# Editing a nanobody against a Dyadobacter DUF695 protein

The target is a DUF695 domain-containing protein from an unclassified Dyadobacter; the sequence shown may be one domain of it.

Target sequence: MQSEFYPFQADDTRLYFDFLSVSPEKTIRKAVIFTPLSARKMFNLALVDVRPDGSVCDKTISNNGDFEKIMATVFQCVARFFEYYPWAQVYLQANTPARNRLYRIIISKELSQIKKYYEIYGTNDSVTEPFEVEKEYHHYIIKFKRI

Starting nanobody: QVQLVESGGGPVEAGGSLRLSCAASGRNPYLYNLAWFRQAPGKEREFLSVLAFFGRLLSIADSVKGRFTMSRDPAKITVYLQMNGLKPEDTAVYYCAARSIYQSGDLRSESSYADWGQGTQVTVSS

Backbone model:
């Protein structure tokens, strides 16, 4: 059974996705942004809050009952990204230690589903290896499984 | 930093229409909110509209609301200003401007925008 996710919109390039995170107290516009990096075929994935003036913040920690729903939404955005860019690699790095722990927890929880279609790696000290549930990493790399 | 090139200006008769284009290029042009400003001879630069990097209109000046429409090419990093019902007072140099999506502040202030195009002239005759 797949985790519940928010409805989201994608732009025609599939490099920008947004959705509304809703709680009893407020609604926050979230965006998933893929930007090319100088490393070959690598895109950065940023999960950000979108402010009313169109500016973004990537240091906000969702506190709650909806972080799993947010991350399920991010995984759907990643799936739509790879429909357009199956050759690409996705780089994911949290800007805070708290967000990094949340990413590790969610990736660990969903690992069997992720591995059906993707390869996922963790990197420490310039050493990249397949993701291991009990290990902490500085950043993560996701690739679509081809062939 | 982003490089901006405007095009589509020119002479037009009152009541007519023009479509201006602003092509954005450079490193990560998706990381900018894009705006249109104009400057009539002898006047200060006037804010017209700003589109979020994801294509939604964030703000538009009351003076052009209902006549001007800002949009984005879904397949390219190009924004447009569709101008309808043009009047002689719309005669100006039209500028495209960019601000980083990480920068906050007054959307209507020209000082919030770090990158500017060279401008394109629109001349509306009576």
């Amino acid at each position: 059974m797949q985790s519940e996710f928010y409805p989201f919109q994608a732009d025609d390039t599939r490099l920008y996705f947004d959705f509304l995170s809703v709680s009893p107290e407020k609604t926050i516009r979230k965006a998933v942004i893929f930007t090319p990096l100088s490393a070959r075929k690598m895109f950065n994935l940023a999960l950000v809050d979108v402010r009313p003036d169109g500016s973004v913040c990537d240091k906000t920690i969702s506190n709650n009952g909806d972080f799993e729903k947010i991350m399920a939404t991010v995984f759907q955005c990643v799936a739509r990204f790879f429909e357009y860019y199956p050759w690409a690699q996705v780089y994911l790095q949290a800007n805070t230690p708290a967000r990094n722990r949340l990413y590790r927890i969610i990736i660990s929880k969903e690992l069997s589903q992720i591995k059906k279609y993707y390869e996922i790696y963790g990197t420490n000290d310039s050493v990249t290896e397949p993701f291991e549930v009990e290990k902490e990493y500085h950043h993560y790399i996701i690739k679509f499984k081809r062939i | 930093q982003v490089q901006l090139v405007e095009s589509g200006g020119g002479p037009v008769e009152a009541g007519g229409s023009l479509r201006l284009s602003c092509a954005a290029s450079g490193r990560n042009p998706y990381l900018y909110n894009l705006a249109w400003f104009r400057q009539a001879p002898g006047k200060e630069r006037e804010f017209l509209s700003v589109l979020a990097f994801f294509g939604r209109l964030l703000s538009i000046a009351d003076s052009v609301k209902g006549r001007f429409t800002m949009s984005r090419d879904p397949a390219k990093i190009t924004v447009y200003l569709q101008m309808n019902g043009l009047k002689p007072e719309d005669t100006a140099v039209y500028y495209c401007a960019a601000r980083s999506i990480y920068q906050s502040g007054d959307l209507r202030s020209e000082s919030s925008y770090a990158d500017w195009g060279q401008g394109t002239q629109v001349t509306v005759s009576s």

The site spans target strands bearing Y16, R29, I33, T35, V50, R51 and G54 to V56, and loops bearing D11, T13, L15, D53 and D58. Numbering is sequential along each chain and follows no antibody scheme.

All structures and binding effects here are computed, not measured. Each variant edits the binder and is compared with the baseline, the best design so far.

## N33H + I101W

Binder N33, in CDR1, lies against target G54 and hydrogen-bonds to its backbone. Binder I101, in CDR3, rests on target V56 and pairs with it backbone to backbone. Would N33H + I101W be preferred over the baseline?

Result: No, the baseline is predicted to bind better. The variant has no reliable pose, so its contacts are unknown. Either larger ring might crowd this close approach.

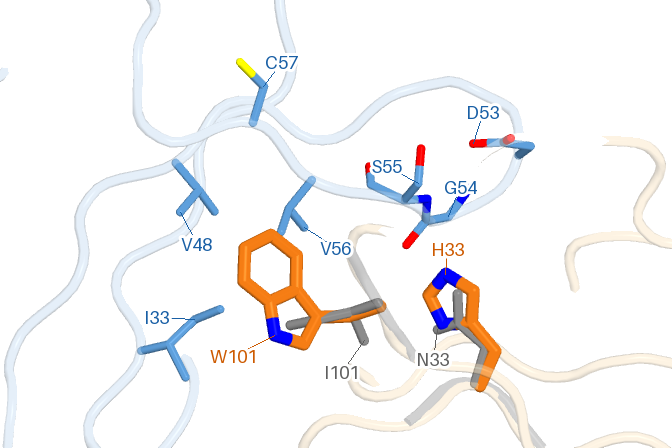
N33H + I101W laid onto the earlier pose near target G54 and V56, with old side chains gray, new ones orange and target residues blue. Each close-up shows one of several predicted models, with close polar atoms joined by dashes; the text counts only contacts that most of the models share.

## Y30R + Q103K

Binder Y30, in CDR1, touches target L15, while binder Q103, in CDR3, grazes target S55. With Y30R + Q103K, would the binder hold on more firmly?

Result: Yes, a firmer hold is predicted, and this becomes the baseline. R30 forms a salt bridge with target D11 and lies against Y16, while K103 still only grazes S55. Positive charge plausibly suits this acidic loop, though neither edit is tested alone.

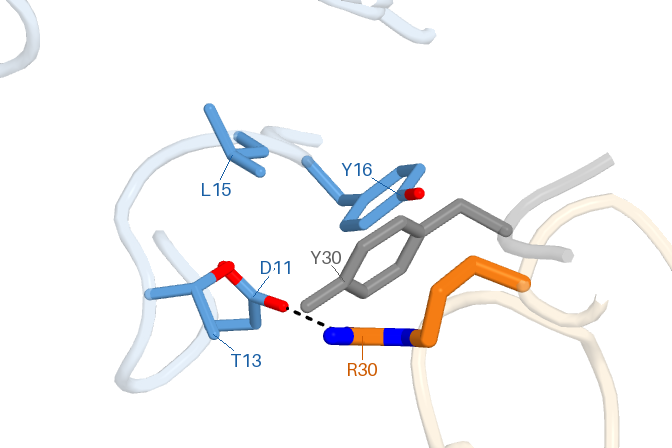
Y30R beside target D11, T13, L15 and Y16.

## L34M

Binder L34, in CDR1, makes no lasting contact with the target. Does L34M weaken binding?

Result: No, it strengthens predicted binding and is carried forward. M34 makes no lasting contact either, so the interface does not explain the gain. An effect on the nanobody's internal packing is possible.

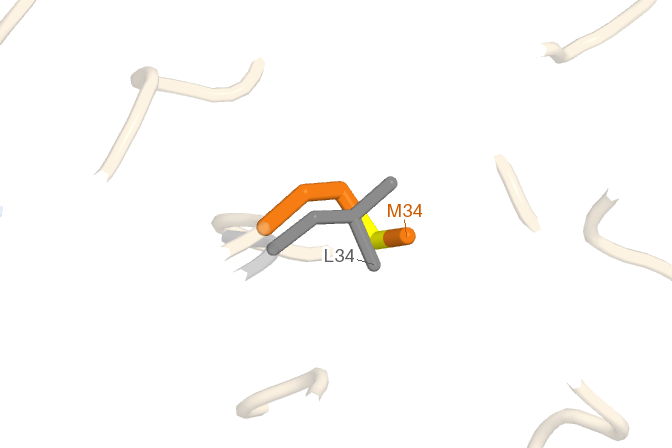
L34M, with no target residue close enough to draw.

## F54Y + L107P

Binder F54, in CDR2, sits against target D18, R29 and V50. Binder L107, in CDR3, touches target D53. Does F54Y + L107P undermine what the baseline does well?

Result: No, it is predicted to build on it, and both edits stay. Both new residues keep the same partners. A hydroxyl may suit the charged surroundings of target D18 and R29, or proline may stiffen CDR3.

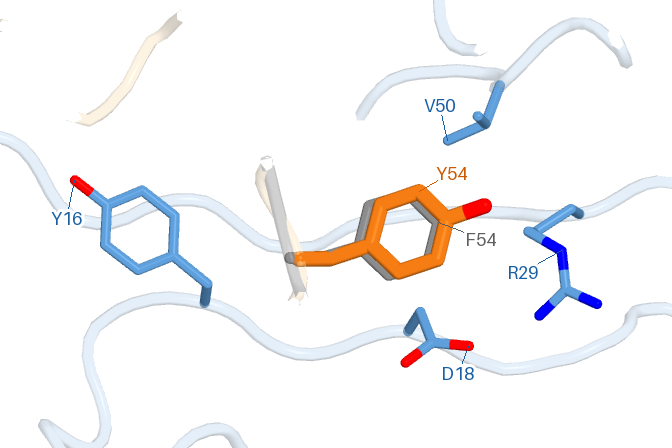
F54Y beside target Y16, D18, R29 and V50.

## R30Y + R99K

Binder R30 pairs with target D11 and touches Y16. Binder R99, in CDR3, hydrogen-bonds to the backbone of target D53. Would R30Y + R99K be favored for engaging the target?

Result: No, the baseline is predicted to bind far better. Y30 touches target T35 instead, and K99 hardly reaches D53. Losing both polar links is a likely cause; lysine keeps arginine's charge but has less reach and fewer hydrogen-bond donors.

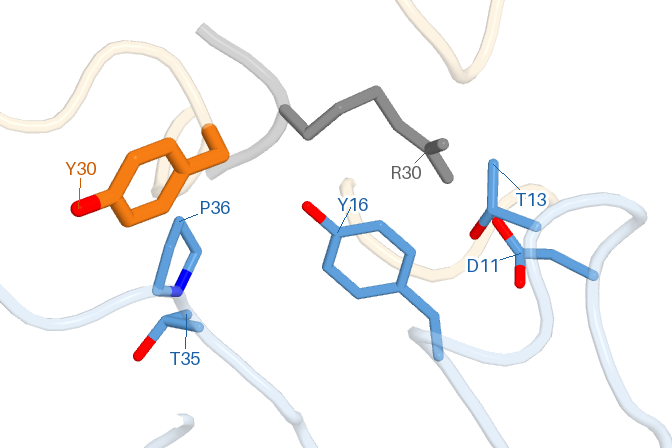
R30Y near target D11, Y16 and T35.

## Y102I + G105Y

In CDR3, binder Y102 rests on target V56, and the backbone of binder G105 hydrogen-bonds to target D53. Would Y102I + G105Y give a firmer hold?

Result: No, the modelled hold is much weaker. I102 only brushes target R51, S55 and V56. Y105 adds contacts with target D53 and S55, but binder R99 loses its bond to D53. The loop may need the ring at 102, glycine's flexibility at 105, or both.

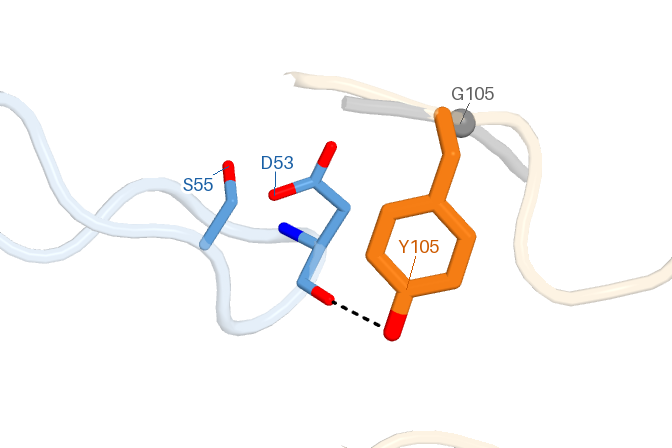
G105Y beside target D53 and S55.

## Y54H + G105F

Binder Y54 covers target D18, R29 and V50, and binder G105 bonds to target D53. Does Y54H + G105F weaken binding?

Result: Yes, in the prediction it does. H54 touches target Y16 instead, and F105 loses the backbone bond. Reduced cover of the strands and a disturbed CDR3 could each contribute.

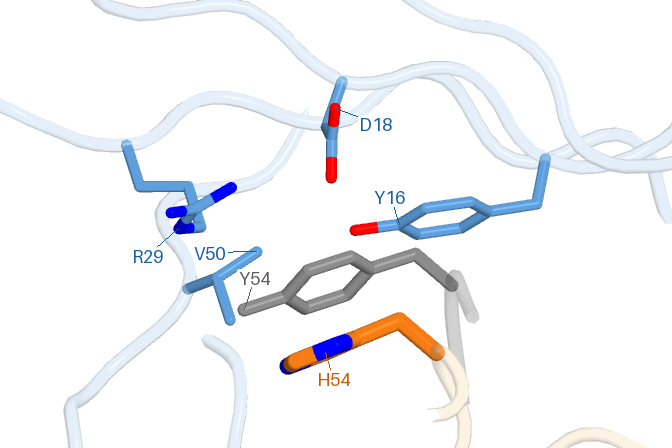
Y54H near target Y16, D18, R29 and V50.

## R30F + I101L

Binder R30 contacts target D11 and Y16, while binder I101 pairs with target V56. Does R30F + I101L undermine the baseline's fit?

Result: Yes, predicted binding falls sharply. No dependable pose emerges, so contacts cannot explain the drop. Phenylalanine removes a charge and leucine moves a branch point, but their effects cannot be separated.

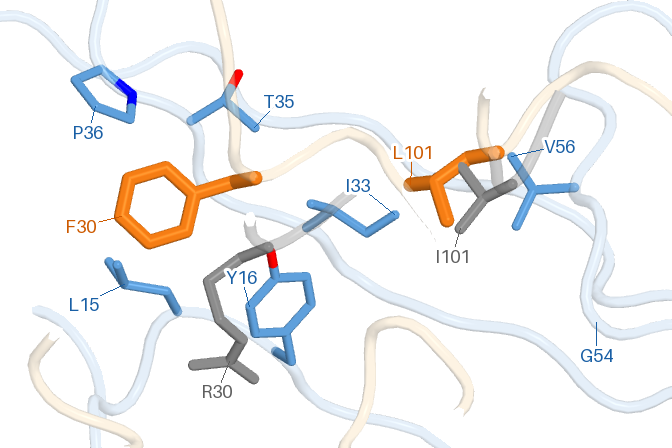
R30F + I101L near target L15, Y16, I33 and V56.

## R30I + G105S

Binder R30 forms its salt bridge with target D11, and binder G105 its backbone bond with target D53. Would R30I + G105S be preferred?

Result: No, the baseline is expected to bind better. I30 only skims target D11, L15 and Y16, whereas S105 keeps the bond. A short, nonpolar side chain probably suits the D11 loop poorly, though serine may also carry a cost.

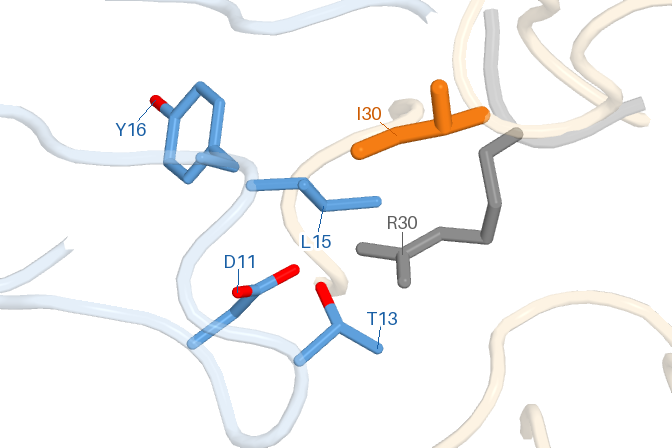
R30I beside target D11, T13, L15 and Y16.

## R30K + N33T

Binder R30 reaches target D11 and Y16, and binder N33 bonds to the backbone of target G54. With R30K + N33T, would the hold be firmer?

Result: No, it is predicted to be far less firm. K30 keeps Y16 but loses the salt bridge, and T33 loses its hydrogen bond. These chemically similar replacements may simply be too short.

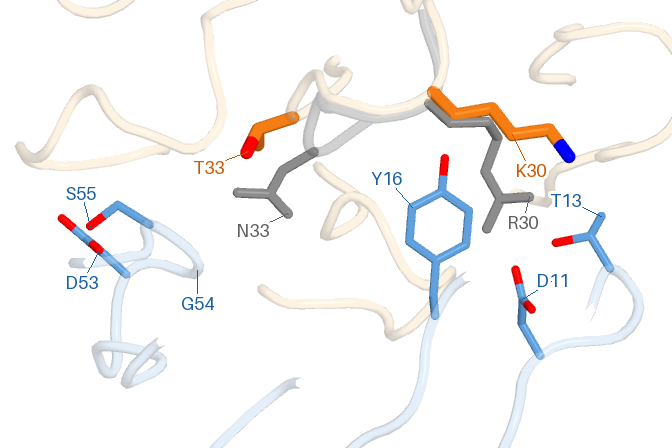
R30K + N33T near target D11, Y16 and G54.

## R56N + S104W

Binder R56, in CDR2, forms a salt bridge with target D18 but lies near the like charge of target R29. Binder S104, in CDR3, hydrogen-bonds to target R51. Does R56N + S104W weaken binding?

Result: Yes, computed binding is much weaker. N56 has no lasting contact, W104 leans on target R51 without the hydrogen bond, and the pose shifts. Tryptophan's bulk may be displacing the binder.

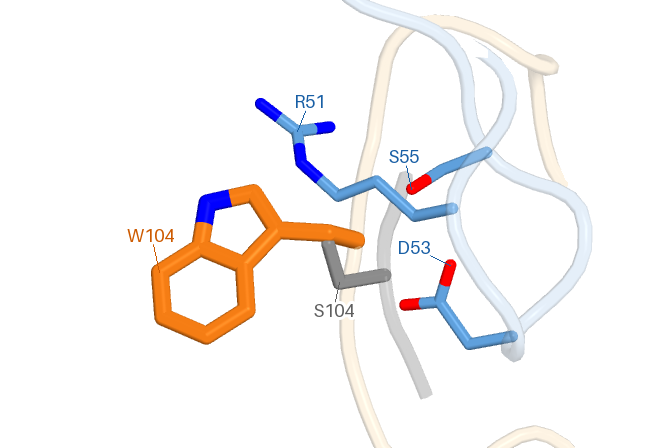
S104W beside target R51, D53 and S55.

## I101Q + Y102W

Binder I101 and Y102 both rest on target V56, with I101 also pairing through its backbone. Does I101Q + Y102W undermine this arrangement?

Result: No, it keeps pace in the prediction, and the baseline stays. Q101 preserves both interactions, and W102 spreads over target V48, V56, C57 and D58. Binder R30 loses its salt bridge to target D11, while binder K76 gains one. The backbone pairing may matter more than having isoleucine at 101.

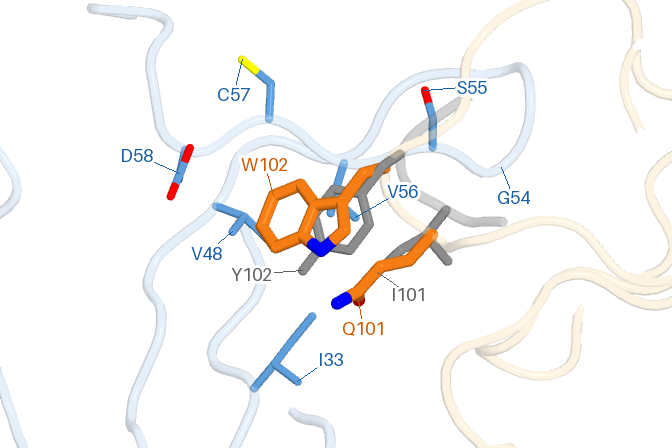
I101Q + Y102W near target V48, V56, C57 and D58.

## K103N + G105Y

Binder K103 grazes target S55, and binder G105 bonds to target D53. Would K103N + G105Y be the preferred design?

Result: No, the baseline is predicted to bind much better. N103 still grazes S55, but Y105 scarcely touches D53. Replacing glycine may distort the loop, although the charge lost at 103 could also matter.

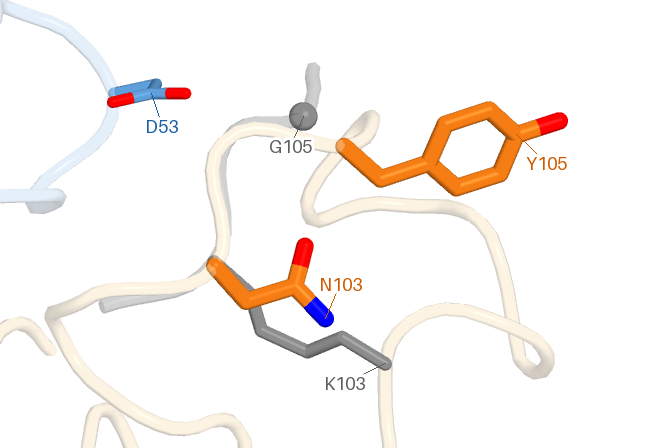
K103N + G105Y near target D53.

## N33S + Y54E

Binder N33 bonds to target G54, and binder Y54 covers target D18, R29 and V50. Would N33S + Y54E tighten the hold?

Result: No, the predicted hold is looser. S33 has no lasting contact, and E54 trades those three partners for target Y16. Serine seems too short, and glutamate may sit poorly near the acidic D18.

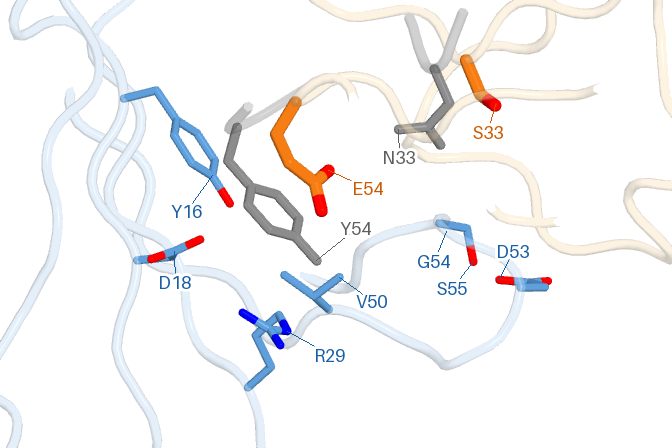
N33S + Y54E near target Y16, D18, R29, V50 and G54.

## R56N + S100N

Binder R56 lies between attraction to target D18 and repulsion from target R29. Binder S100, in CDR3, has no lasting target contact. Does R56N + S100N weaken binding?

Result: No, it strengthens predicted binding and becomes the baseline. Neither asparagine makes steady contact. Binder R30 now hydrogen-bonds to target T13, and binder Y54 moves from target D18 toward Y16. Relief of repulsion may outweigh the lost salt bridge, though S100N could contribute. The gain also points toward S104W as the trouble in the earlier R56N variant.

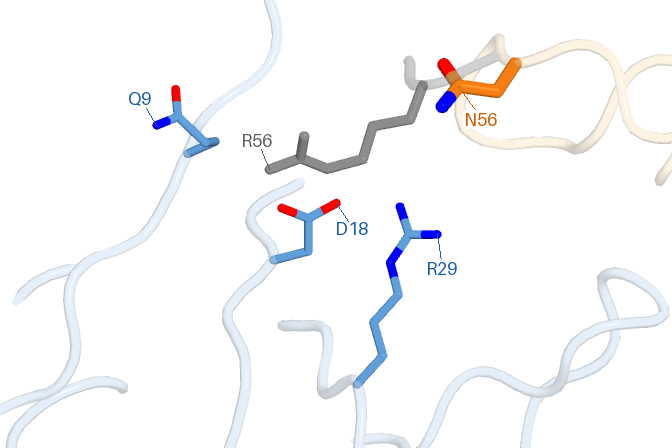
R56N near target Q9, D18 and R29.

## R30Y + F53W

Binder R30 now bonds to target T13 and touches L15. Binder F53, in CDR2, nestles against target Y16, I33 and V56. Does R30Y + F53W undermine the baseline's strengths?

Result: Yes, predicted binding declines. Y30 touches target Y16 and loses the T13 bond. W53 keeps its partners, adds target A31 and bonds to the backbone of target G54. These additions may fail to offset losing arginine, or the larger ring may bring its own strain.

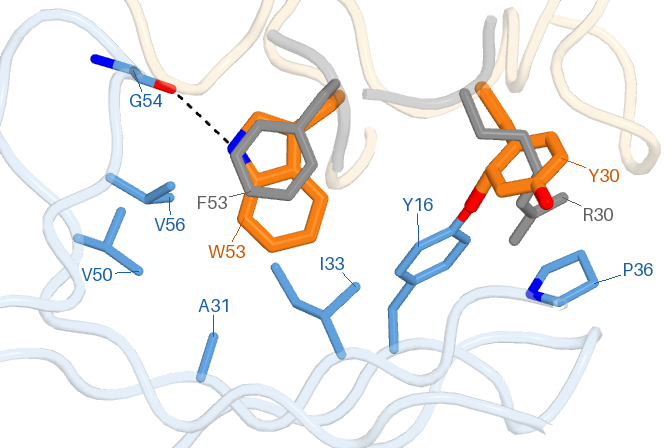
R30Y + F53W near target Y16, A31, I33, G54 and V56.

## N28G + Y54T

Binder N28, in CDR1, touches target T35, while binder Y54 spans target Y16, R29 and V50. Would N28G + Y54T be favored over the baseline?

Result: No, the baseline has the better modelled binding. G28 loses contact, and T54 reaches only target R29. The smaller residues probably leave too much surface uncovered.

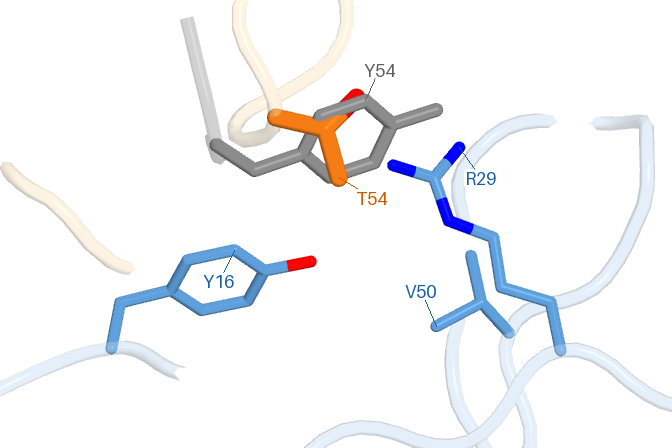
Y54T beside target Y16, R29 and V50.

## R30Y + Y54F

Binder R30 contacts target T13 and L15, and binder Y54 lies across target Y16, R29 and V50. With R30Y + Y54F, would the binder hold on more firmly?

Result: No, a weaker hold is predicted. Y30 hydrogen-bonds to target D11 and T13 and touches Y16, while F54 keeps the same partners. The contacts do not explain the loss, which may reflect the missing charge at 30 or hydroxyl at 54.

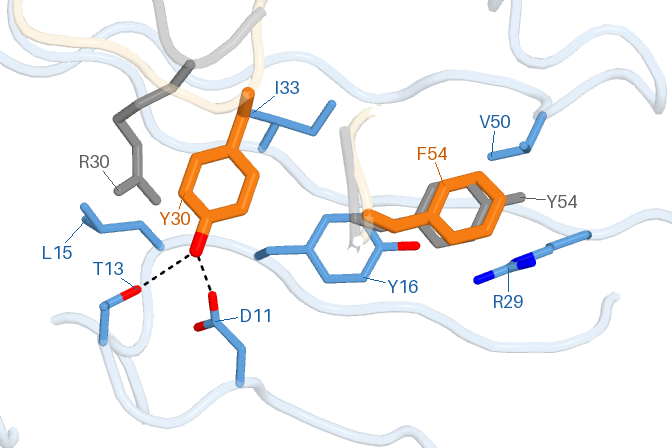
R30Y + Y54F near target D11, T13, Y16, R29 and V50.

## The resulting design

The best design carries Y30R + L34M + F54Y + R56N + S100N + Q103K + L107P. It has a confidently modelled interface and is predicted to bind far better than the starting nanobody.

Final sequence: QVQLVESGGGPVEAGGSLRLSCAASGRNPRLYNMAWFRQAPGKEREFLSVLAFYGNLLSIADSVKGRFTMSRDPAKITVYLQMNGLKPEDTAVYYCAARNIYKSGDPRSESSYADWGQGTQVTVSS

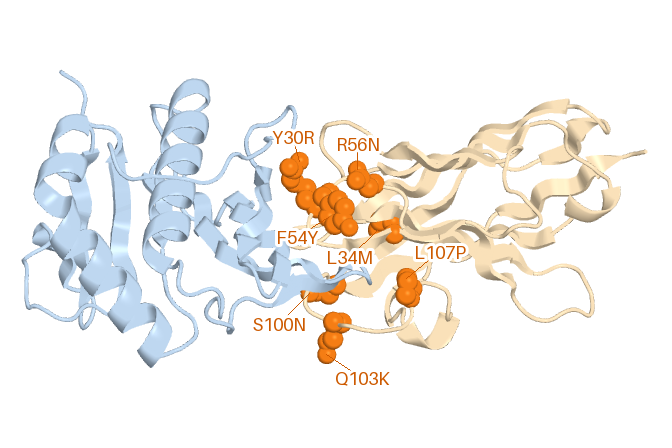
The final complex, with the target pale blue, the binder pale orange and side chains that differ from the start as orange spheres.

## What this target wants

Most edits come in pairs, so preferences at single positions are inferences.

On the target's strands, the predictions favor aromatic cover: binder F53 against Y16, I33 and V56, and binder Y54 against Y16, R29 and V50. Near the target's D11 loop they favor arginine at binder 30, which ends up bonded to T13 while framework K76 pairs with D11.

Along target D53 to V56, they favor hydrogen bonds involving the backbone, made by binder N33 to G54, R99 and G105 to D53, and I101 to V56. A ring at binder 102 covers target V56, and Q101 with W102 does about as well. The best design also has methionine at 34, proline at 107 and a neutral residue at 56, near target R29.

The predictions argue against replacing binder R30, N33 or G105, shrinking Y54, and putting tryptophan at 104. Even conservative swaps such as R99K and I101L appear in variants with large predicted losses, and extra contacts alone do not assure a gain.